# Mutating a nanobody against a DUF2188 domain-containing protein

The target was a DUF2188 domain-containing protein from Saccharopolyspora.

Target sequence: MSVLHVVPAERIGDGWKVVGADAAERRVPCQADAVEDACLELRYEGGEVVIHDLRGRVRDKRTVRPG

Starting nanobody, numbered sequentially along the chain: QVQLQESGGGLVQAGGSLRLSCAASGGTFSRFAMAWFRQAPGKAREFAAGISSSGSSTDYEDSVKGRFTISRDNAKNTMYLQMNSLKPEDTAVYYCAARIFDLFSALRDENAYYYWGKGTQVTVSS

Backbone model:
């Protein structure tokens, strides 16, 4: 099962990141867009998007069904 | 995809030592902060020890400080817990946990950890 993490960037104001377990990452300006971007990436194979708060805690998860 | 496998648990007499290992597969191990949590029978799971992704920073629960040493070998994708001077109250299932990046949360913050092993039993007899 593929997992993508939506985490805050290292600096306040630098947005959010979509990060895979293989350390591949990309920057997205806001959390909502990062979540949507992650869900789109998983739309064919399915998986889980794990959403972290500003302190790094897991706050929510989205399951993406294989399409 | 990321899998954590604990090993090294077992039965040991009080005063003895054990070394736990947590082998990681999937993903890039050097990017994960790691921790050991333990759950004694009938109790909530609690933090035992944590280590930053580089190994430069560690944290310990007060009752194990000085007796347990957490370490990691990023070339082998493995984290370790050396447990010395074991006591019966150390009896628990020990879980390996991993989280993405050394973000702002403390190493002991259980809610920051997404990846978990199935646990290994440590039993310390008097």
């Amino acid at each position: 099962m593929s997992v993508l993490h939506v985490v805050p960037a290292e600096r306040i104001g630098d947005g959010w990141k979509v990060v895979g377990a293989d350390a591949a990452e990309r920057r997205v300006p806001c959390q909502a867009d990062a979540v949507e971007d992650a869900c789109l990436e998983l739309r064919y194979e399915g998986g889980e998007v794990v959403i972290h708060d500003l302190r790094g805690r897991v706050r929510d998860k989205r399951t993406v069904r294989p399409g | 995809q990321v899998q954590l496998q604990e090993s090294g648990g077992g039965l040991v007499q009080a005063g003895g030592s054990l070394r736990l290992s947590c082998a990681a597969s999937g993903g890039t191990f050097s990017r994960f902060a790691m921790a050991w949590f333990r759950q004694a029978p009938g109790k909530a799971r609690e933090f035992a020890a944590g280590i930053s992704s580089s190994g430069s920073s560690t944290d310990y629960e007060d009752s194990v400080k000085g007796r347990f040493t957490i370490s990691r070998d990023n070339a082998k994708n493995t984290m370790y817990l050396q447990m010395n001077s074991l006591k019966p109250e150390d009896t628990a299932v020990y879980y390996c946990a991993a989280r993405i990046f050394d973000l702002f949360s403390a190493l002991r913050d259980e809610n920051a950890y997404y990846y978990w092993g199935k646990g290994t039993q440590v039993t310390v007899s008097s």

All structures and all effects of mutations described here were computed by prediction, not measured.

## Y114W and Y115S

These neighbouring tyrosines sat in the binder's CDR3 loop. Y114 lay against the target's V3, H5 and V50 and hydrogen-bonded to its E48, while Y115 both touched and hydrogen-bonded to H5.

The sequence containing Y114W and Y115S was predicted to bind far more loosely, so the starting sequence remained the working design. The variant could not be placed reliably on the target. Tryptophan is bulkier and lacks the hydroxyl, and serine has no ring, so either mutation might have disrupted the fit around the target's H5.

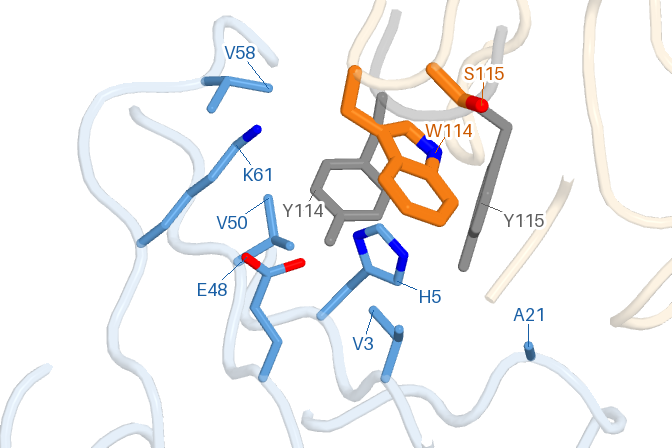
Y114W and Y115S near the target's V3, H5, E48 and V50, with old side chains in gray, new ones in orange and target residues in blue. Here and below, any dashes link polar atoms that lie close in one sampled model; only those that persist from model to model count as bonds in the text.

## F101E and Y115S

The binder's F101, also in CDR3, rested on the target's V7 and V19. Its mutation was paired with serine in place of Y115, the partner of the target's H5.

The predicted outcome was a greatly destabilized complex with no dependable arrangement. A charged glutamate should suit two valines poorly, but the loss of Y115 could also explain the result.

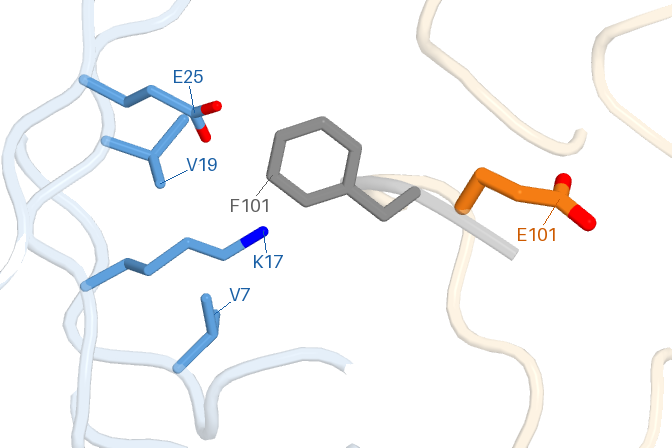
F101E laid onto the earlier design's pose, with the target's V7, K17, V19 and E25.

## F104Y and A112W

In CDR3, F104 leaned on the target's E10 and R55, and A112 only grazed its H52, G56, R57 and V58.

Predicted recognition of the target was poorer in this variant, and its position was uncertain. Tryptophan may have crowded a space that accommodated alanine, though the hydroxyl added at binder position 104 could not be excluded as the cause.

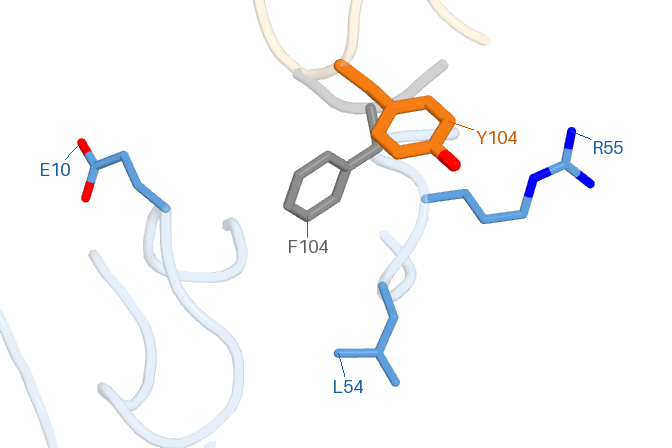
F104Y with the target's E10, L54 and R55.

## Y114M

Here the binder's Y114 was changed alone. Its ring met the target's V3, H5 and V50, and its hydroxyl could bond to E48.

As a result of Y114M, much of the predicted affinity was lost, and no trustworthy complex emerged. Methionine is hydrophobic but has neither a flat ring nor a hydroxyl, which suggested that hydrophobicity alone was not enough at this site.

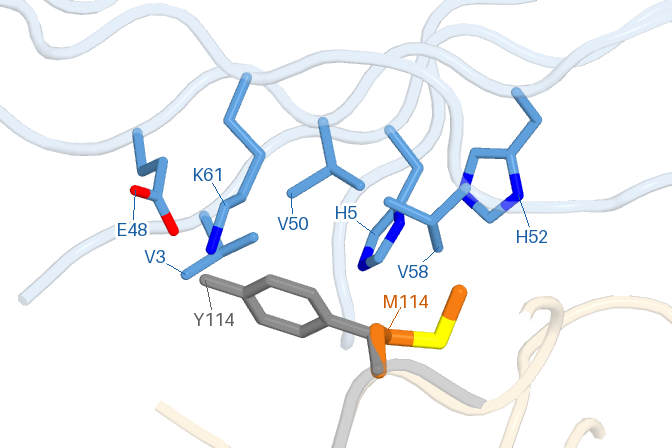
Y114M laid onto the earlier design's pose, with target residues including V3, H5, E48 and V50.

## T28V and D109Y

T28, in the binder's CDR1, hydrogen-bonded to the backbone of the target's A21 and D22 and touched A23. D109, in CDR3, lay against the target's R57 and formed a salt bridge with it.

Together the mutations probably impaired binding, and the prediction left the binder's placement unclear. Valine resembles threonine in shape but lacks its hydroxyl, and tyrosine cannot supply aspartate's charge. Either polar loss could have mattered.

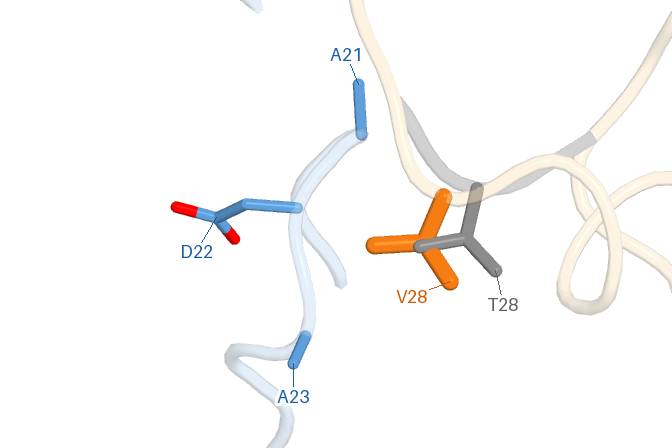
T28V with the target's A21, D22 and A23.

## Y115E

This mutation isolated the binder's Y115, which had lain against the target's H5 and hydrogen-bonded to it.

The binder with Y115E was predicted to underperform the working design by a wide margin, with no well-defined pose. Glutamate can accept a hydrogen bond from histidine, so polarity alone seemed insufficient. The broad face of the tyrosine ring was probably needed too.

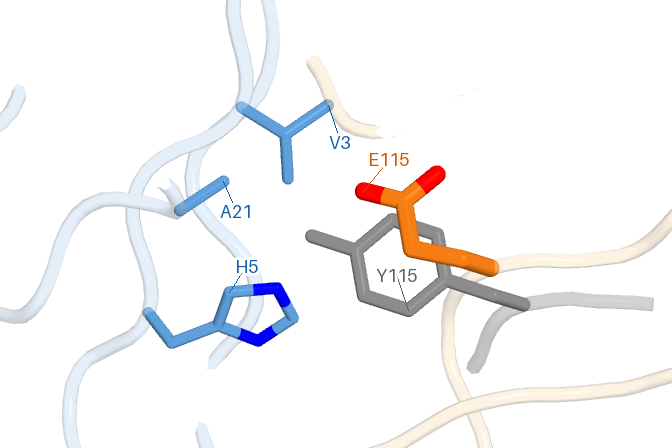
Y115E with the target's V3, H5 and A21.

## G27K and N111R

The binder's G27, in CDR1, brushed the target's A21 and D22. N111, in CDR3, lay alongside the target's R57 and made a backbone-to-backbone hydrogen bond with V58.

The sequence containing both mutations was predicted to bind about as tightly as the working design and was not adopted. K27 skimmed the target's A21, while the binder's T28 lost its backbone bond to that residue. R111 kept both of asparagine's contacts, although it brought a positive charge close to the target's R57. A bond between backbones needs no particular side chain, which may explain the tolerance.

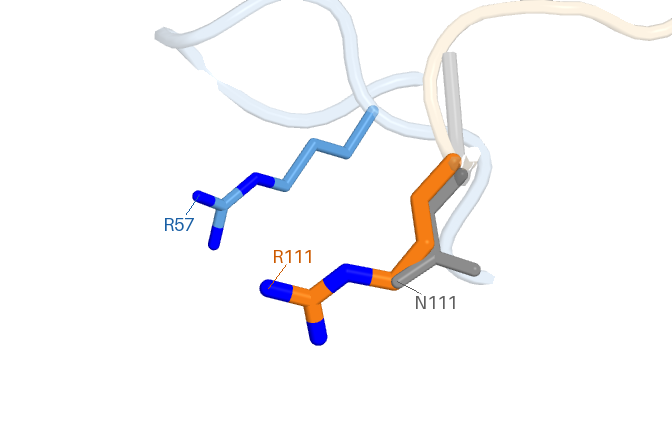
N111R beside the target's R57.

## R31N and Y115S

R31, in the binder's CDR1, rested against the target's A23, and Y115 engaged the target's H5.

The outcome was a computed complex that was much less stable and had no settled geometry. Every variant lacking Y115 had fared badly, so this result said little about R31 itself.

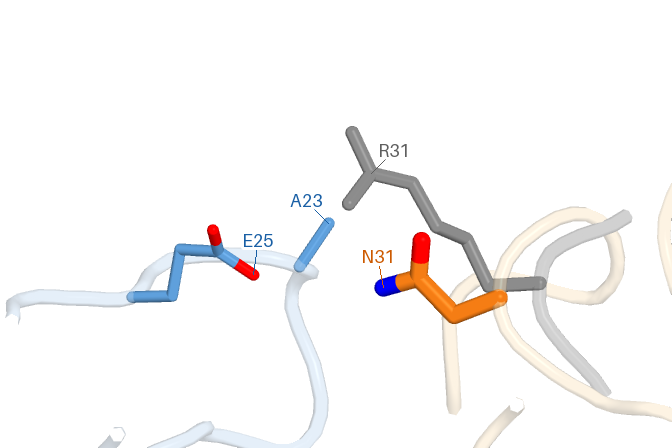
R31N with the target's A23 and E25.

## N111Q

This mutation lengthened the binder's N111 by one methylene group, at the position that touched the target's R57 and bonded to the backbone of V58.

In the N111Q variant, predicted recognition of the target was better, and it became the working design. Q111 made the same contacts, so they did not explain the gain. A longer, neutral side chain may have fitted along the target's R57 more comfortably, without the repulsion that arginine introduced.

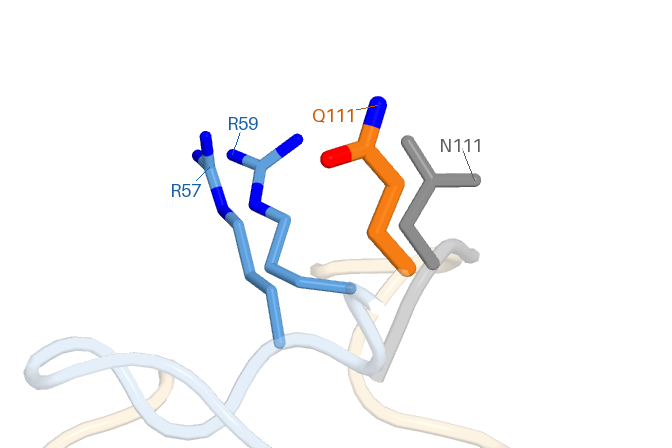
N111Q with the target's R57 and R59.

## R99N and L103R

Neither R99 nor L103, both in the binder's CDR3, had a persistent contact with the target.

With the two mutations, predicted affinity was gained, and both were carried forward alongside N111Q. N99 remained out of contact, but R103 hydrogen-bonded to the backbone of the target's P8 and A9 and lay against E10, despite the like charge of the target's K17 nearby.

Elsewhere, the binder's F101 gained contact with the target's P8, and T28 picked up the D22 and A23 contacts also seen at the start. The binder's F104 left the target's E10, and S105 lost a hydrogen bond to the backbone of the target's R55. Arginine's reach to exposed backbone carbonyls was a plausible source of the gain, but R99N might have contributed by reshaping the loop.

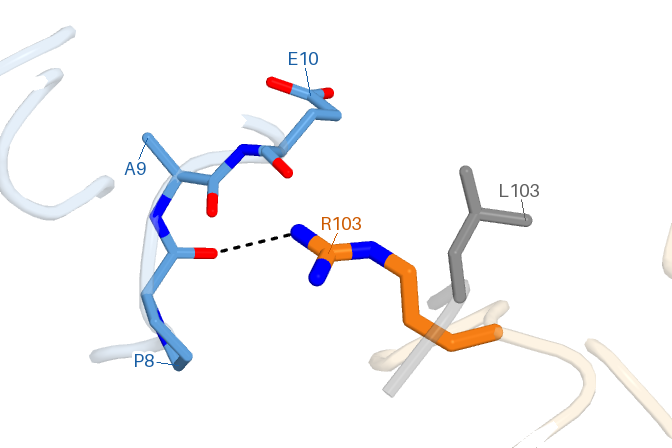
L103R with the target's P8, A9 and E10.

## Y114D

In the updated working design, the binder's Y114 still covered the target's V3, H5 and V50 and bonded to E48.

Y114D probably impaired binding severely, and the prediction gave no credible pose. Aspartate would leave the valines uncovered and put a negative charge near the target's E48.

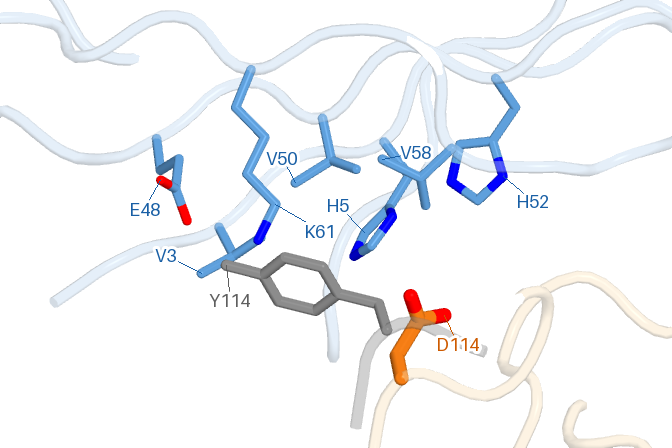
Y114D with target residues including V3, H5, E48 and V50.

## Y114T

Threonine offered a hydroxyl on a much shorter side chain than the binder's Y114, which spanned the target's V3, H5, V50 and E48.

The binder with Y114T was predicted to fall far short of the working design and could not be positioned with confidence. Threonine was probably too small to cover the patch or reach the target's E48. Taken with methionine and aspartate, it pointed to a need for tyrosine's combination of ring, length and hydroxyl.

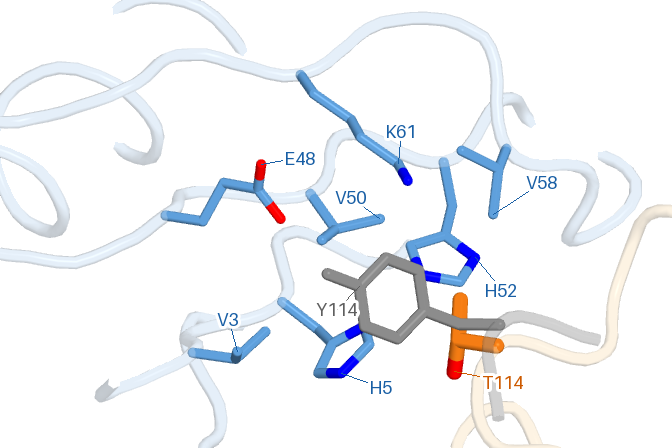
Y114T with target residues including V3, H5, E48 and V50.

## I100S and Y114W

The binder's I100, in CDR3, touched the target's H5 and V19, while Y114 occupied the V3, H5, V50 and E48 patch.

The sequence containing these mutations was expected to bind far more loosely, and its pose was unresolved. Both variants with W114 had now done poorly, suggesting that not just any aromatic ring would serve. Each carried a second mutation, however, and serine here also removed a hydrophobic contact.

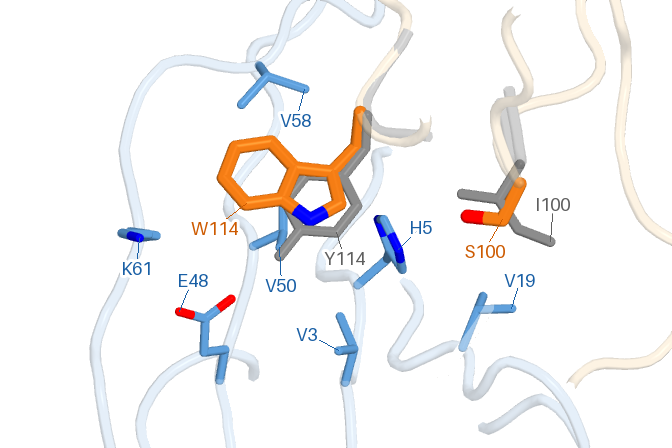
Y114W and I100S with target residues including V3, H5, V19, E48 and V50.

## G27S and Y115F

The binder's G27 made only glancing contact with the target's A21 and D22. At Y115, which bonded to the target's H5, phenylalanine removed just the hydroxyl.

The predicted outcome was a strongly destabilized complex of uncertain shape. Since lysine had been tolerated at binder position 27 in an earlier pair, the missing hydroxyl was the likelier cause, though it was not tested alone.

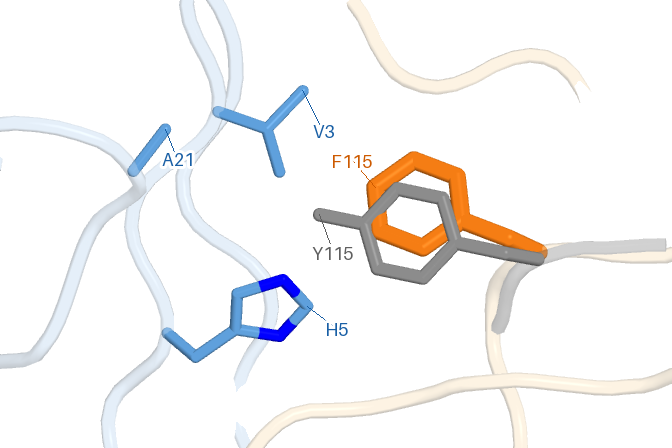
Y115F with the target's V3, H5 and A21.

## F101E and Y114G

By now the binder's F101 lay against the target's V7, P8, R55 and G56. Y114 retained its contacts with the target's V3, H5, V50 and E48.

Computed recognition of the target was far poorer, with no reliable binding geometry. Glycine removed the whole Y114 side chain, which could account for the result alone. Both tests of F101E had also removed a key tyrosine, so its own effect remained unknown.

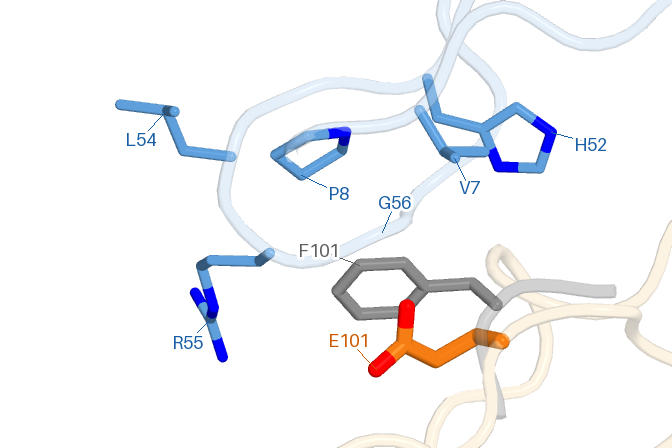
F101E laid onto the earlier design's pose, with target residues including V7, P8, R55 and G56.

## S52T and I100A

S52, in the binder's CDR2, had no lasting contact with the target, whereas I100 touched the target's H5 and V19.

As a result of these mutations, predicted affinity rose, and both joined the working design. T52 made no steady contact either, and A100 kept only the target's H5. In CDR1, F29 gained contact with the target's A21 and F32 with its H5 and G20, while T28 lost its hydrogen bond to D22. The smaller alanine may have let CDR1 settle closer, although an indirect effect of S52T could not be separated out.

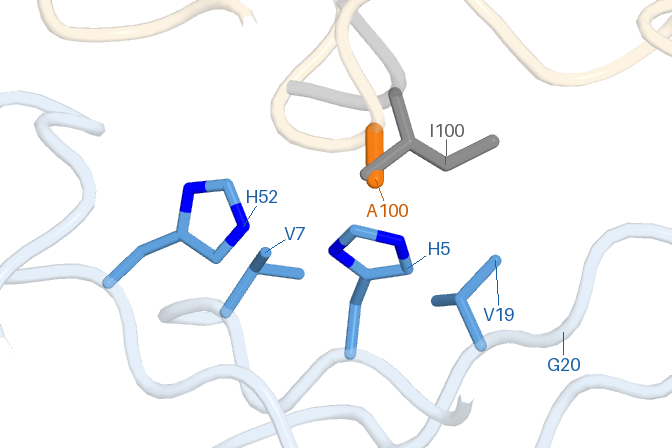
I100A with the target's H5, V7, V19, G20 and H52.

## Q111W and Y114M

The binder's Q111 lay along the target's R57 and bonded to the backbone of V58. Y114 still met the target's V3, H5, V50 and E48.

This pair probably weakened binding greatly, leaving no convincing modelled pose, and was not kept. Y114M alone had already been very damaging, so tryptophan at binder position 111 could not be judged.

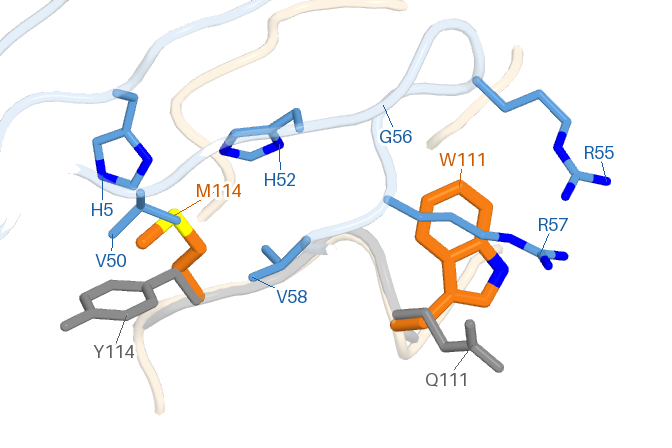
Y114M and Q111W laid onto the earlier design's pose, with target residues including H5, V50, R57 and V58.

## The resulting design

The best design carried S52T, R99N, I100A, L103R and N111Q. It was predicted to bind far better than the starting nanobody, with moderate confidence in the modelled interface.

Final sequence: QVQLQESGGGLVQAGGSLRLSCAASGGTFSRFAMAWFRQAPGKAREFAAGITSSGSSTDYEDSVKGRFTISRDNAKNTMYLQMNSLKPEDTAVYYCAANAFDRFSALRDEQAYYYWGKGTQVTVSS

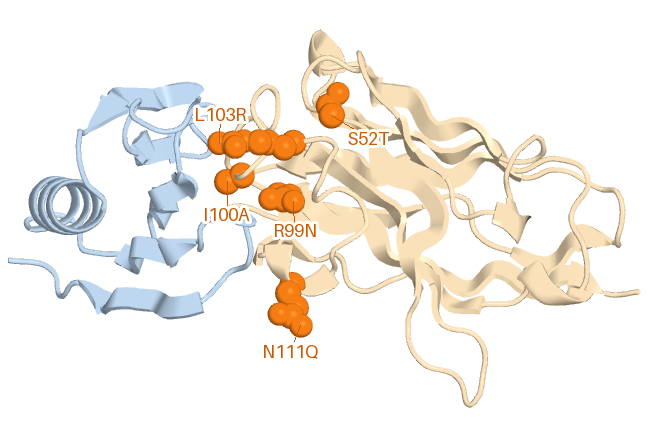
The whole final complex, with the target in pale blue, the binder in pale orange and side chains that differ from the start as orange spheres.

## What this target wants from a binder

Above all, the predictions favored tyrosines at binder positions 114 and 115. Y114 covered the target's V3, H5 and V50 while bonding to E48, and Y115 offered H5 both a ring and a hydrogen bond. Every variant that replaced either was predicted to be far worse, so both are best left alone.

Beside the target's R57 and V58, the predictions favored neutral glutamine at binder position 111, with D109 retained for its salt bridge. Arginine at binder position 103, reaching the target's A9 and E10, and a small alanine at 100, against H5, were also favored, though each arrived with a second mutation.

The rest of the modelled interface came from the binder's F101, against the target's P8, R55 and G56, and from CDR1. There T28, F29, R31 and F32 together covered the target's G20 to A23, and R31 formed a salt bridge with the target's E25. On the weaker evidence of paired mutations, the predictions also discouraged combining F104Y with a bulky tryptophan at 112, or removing the polar groups of T28 and D109 together.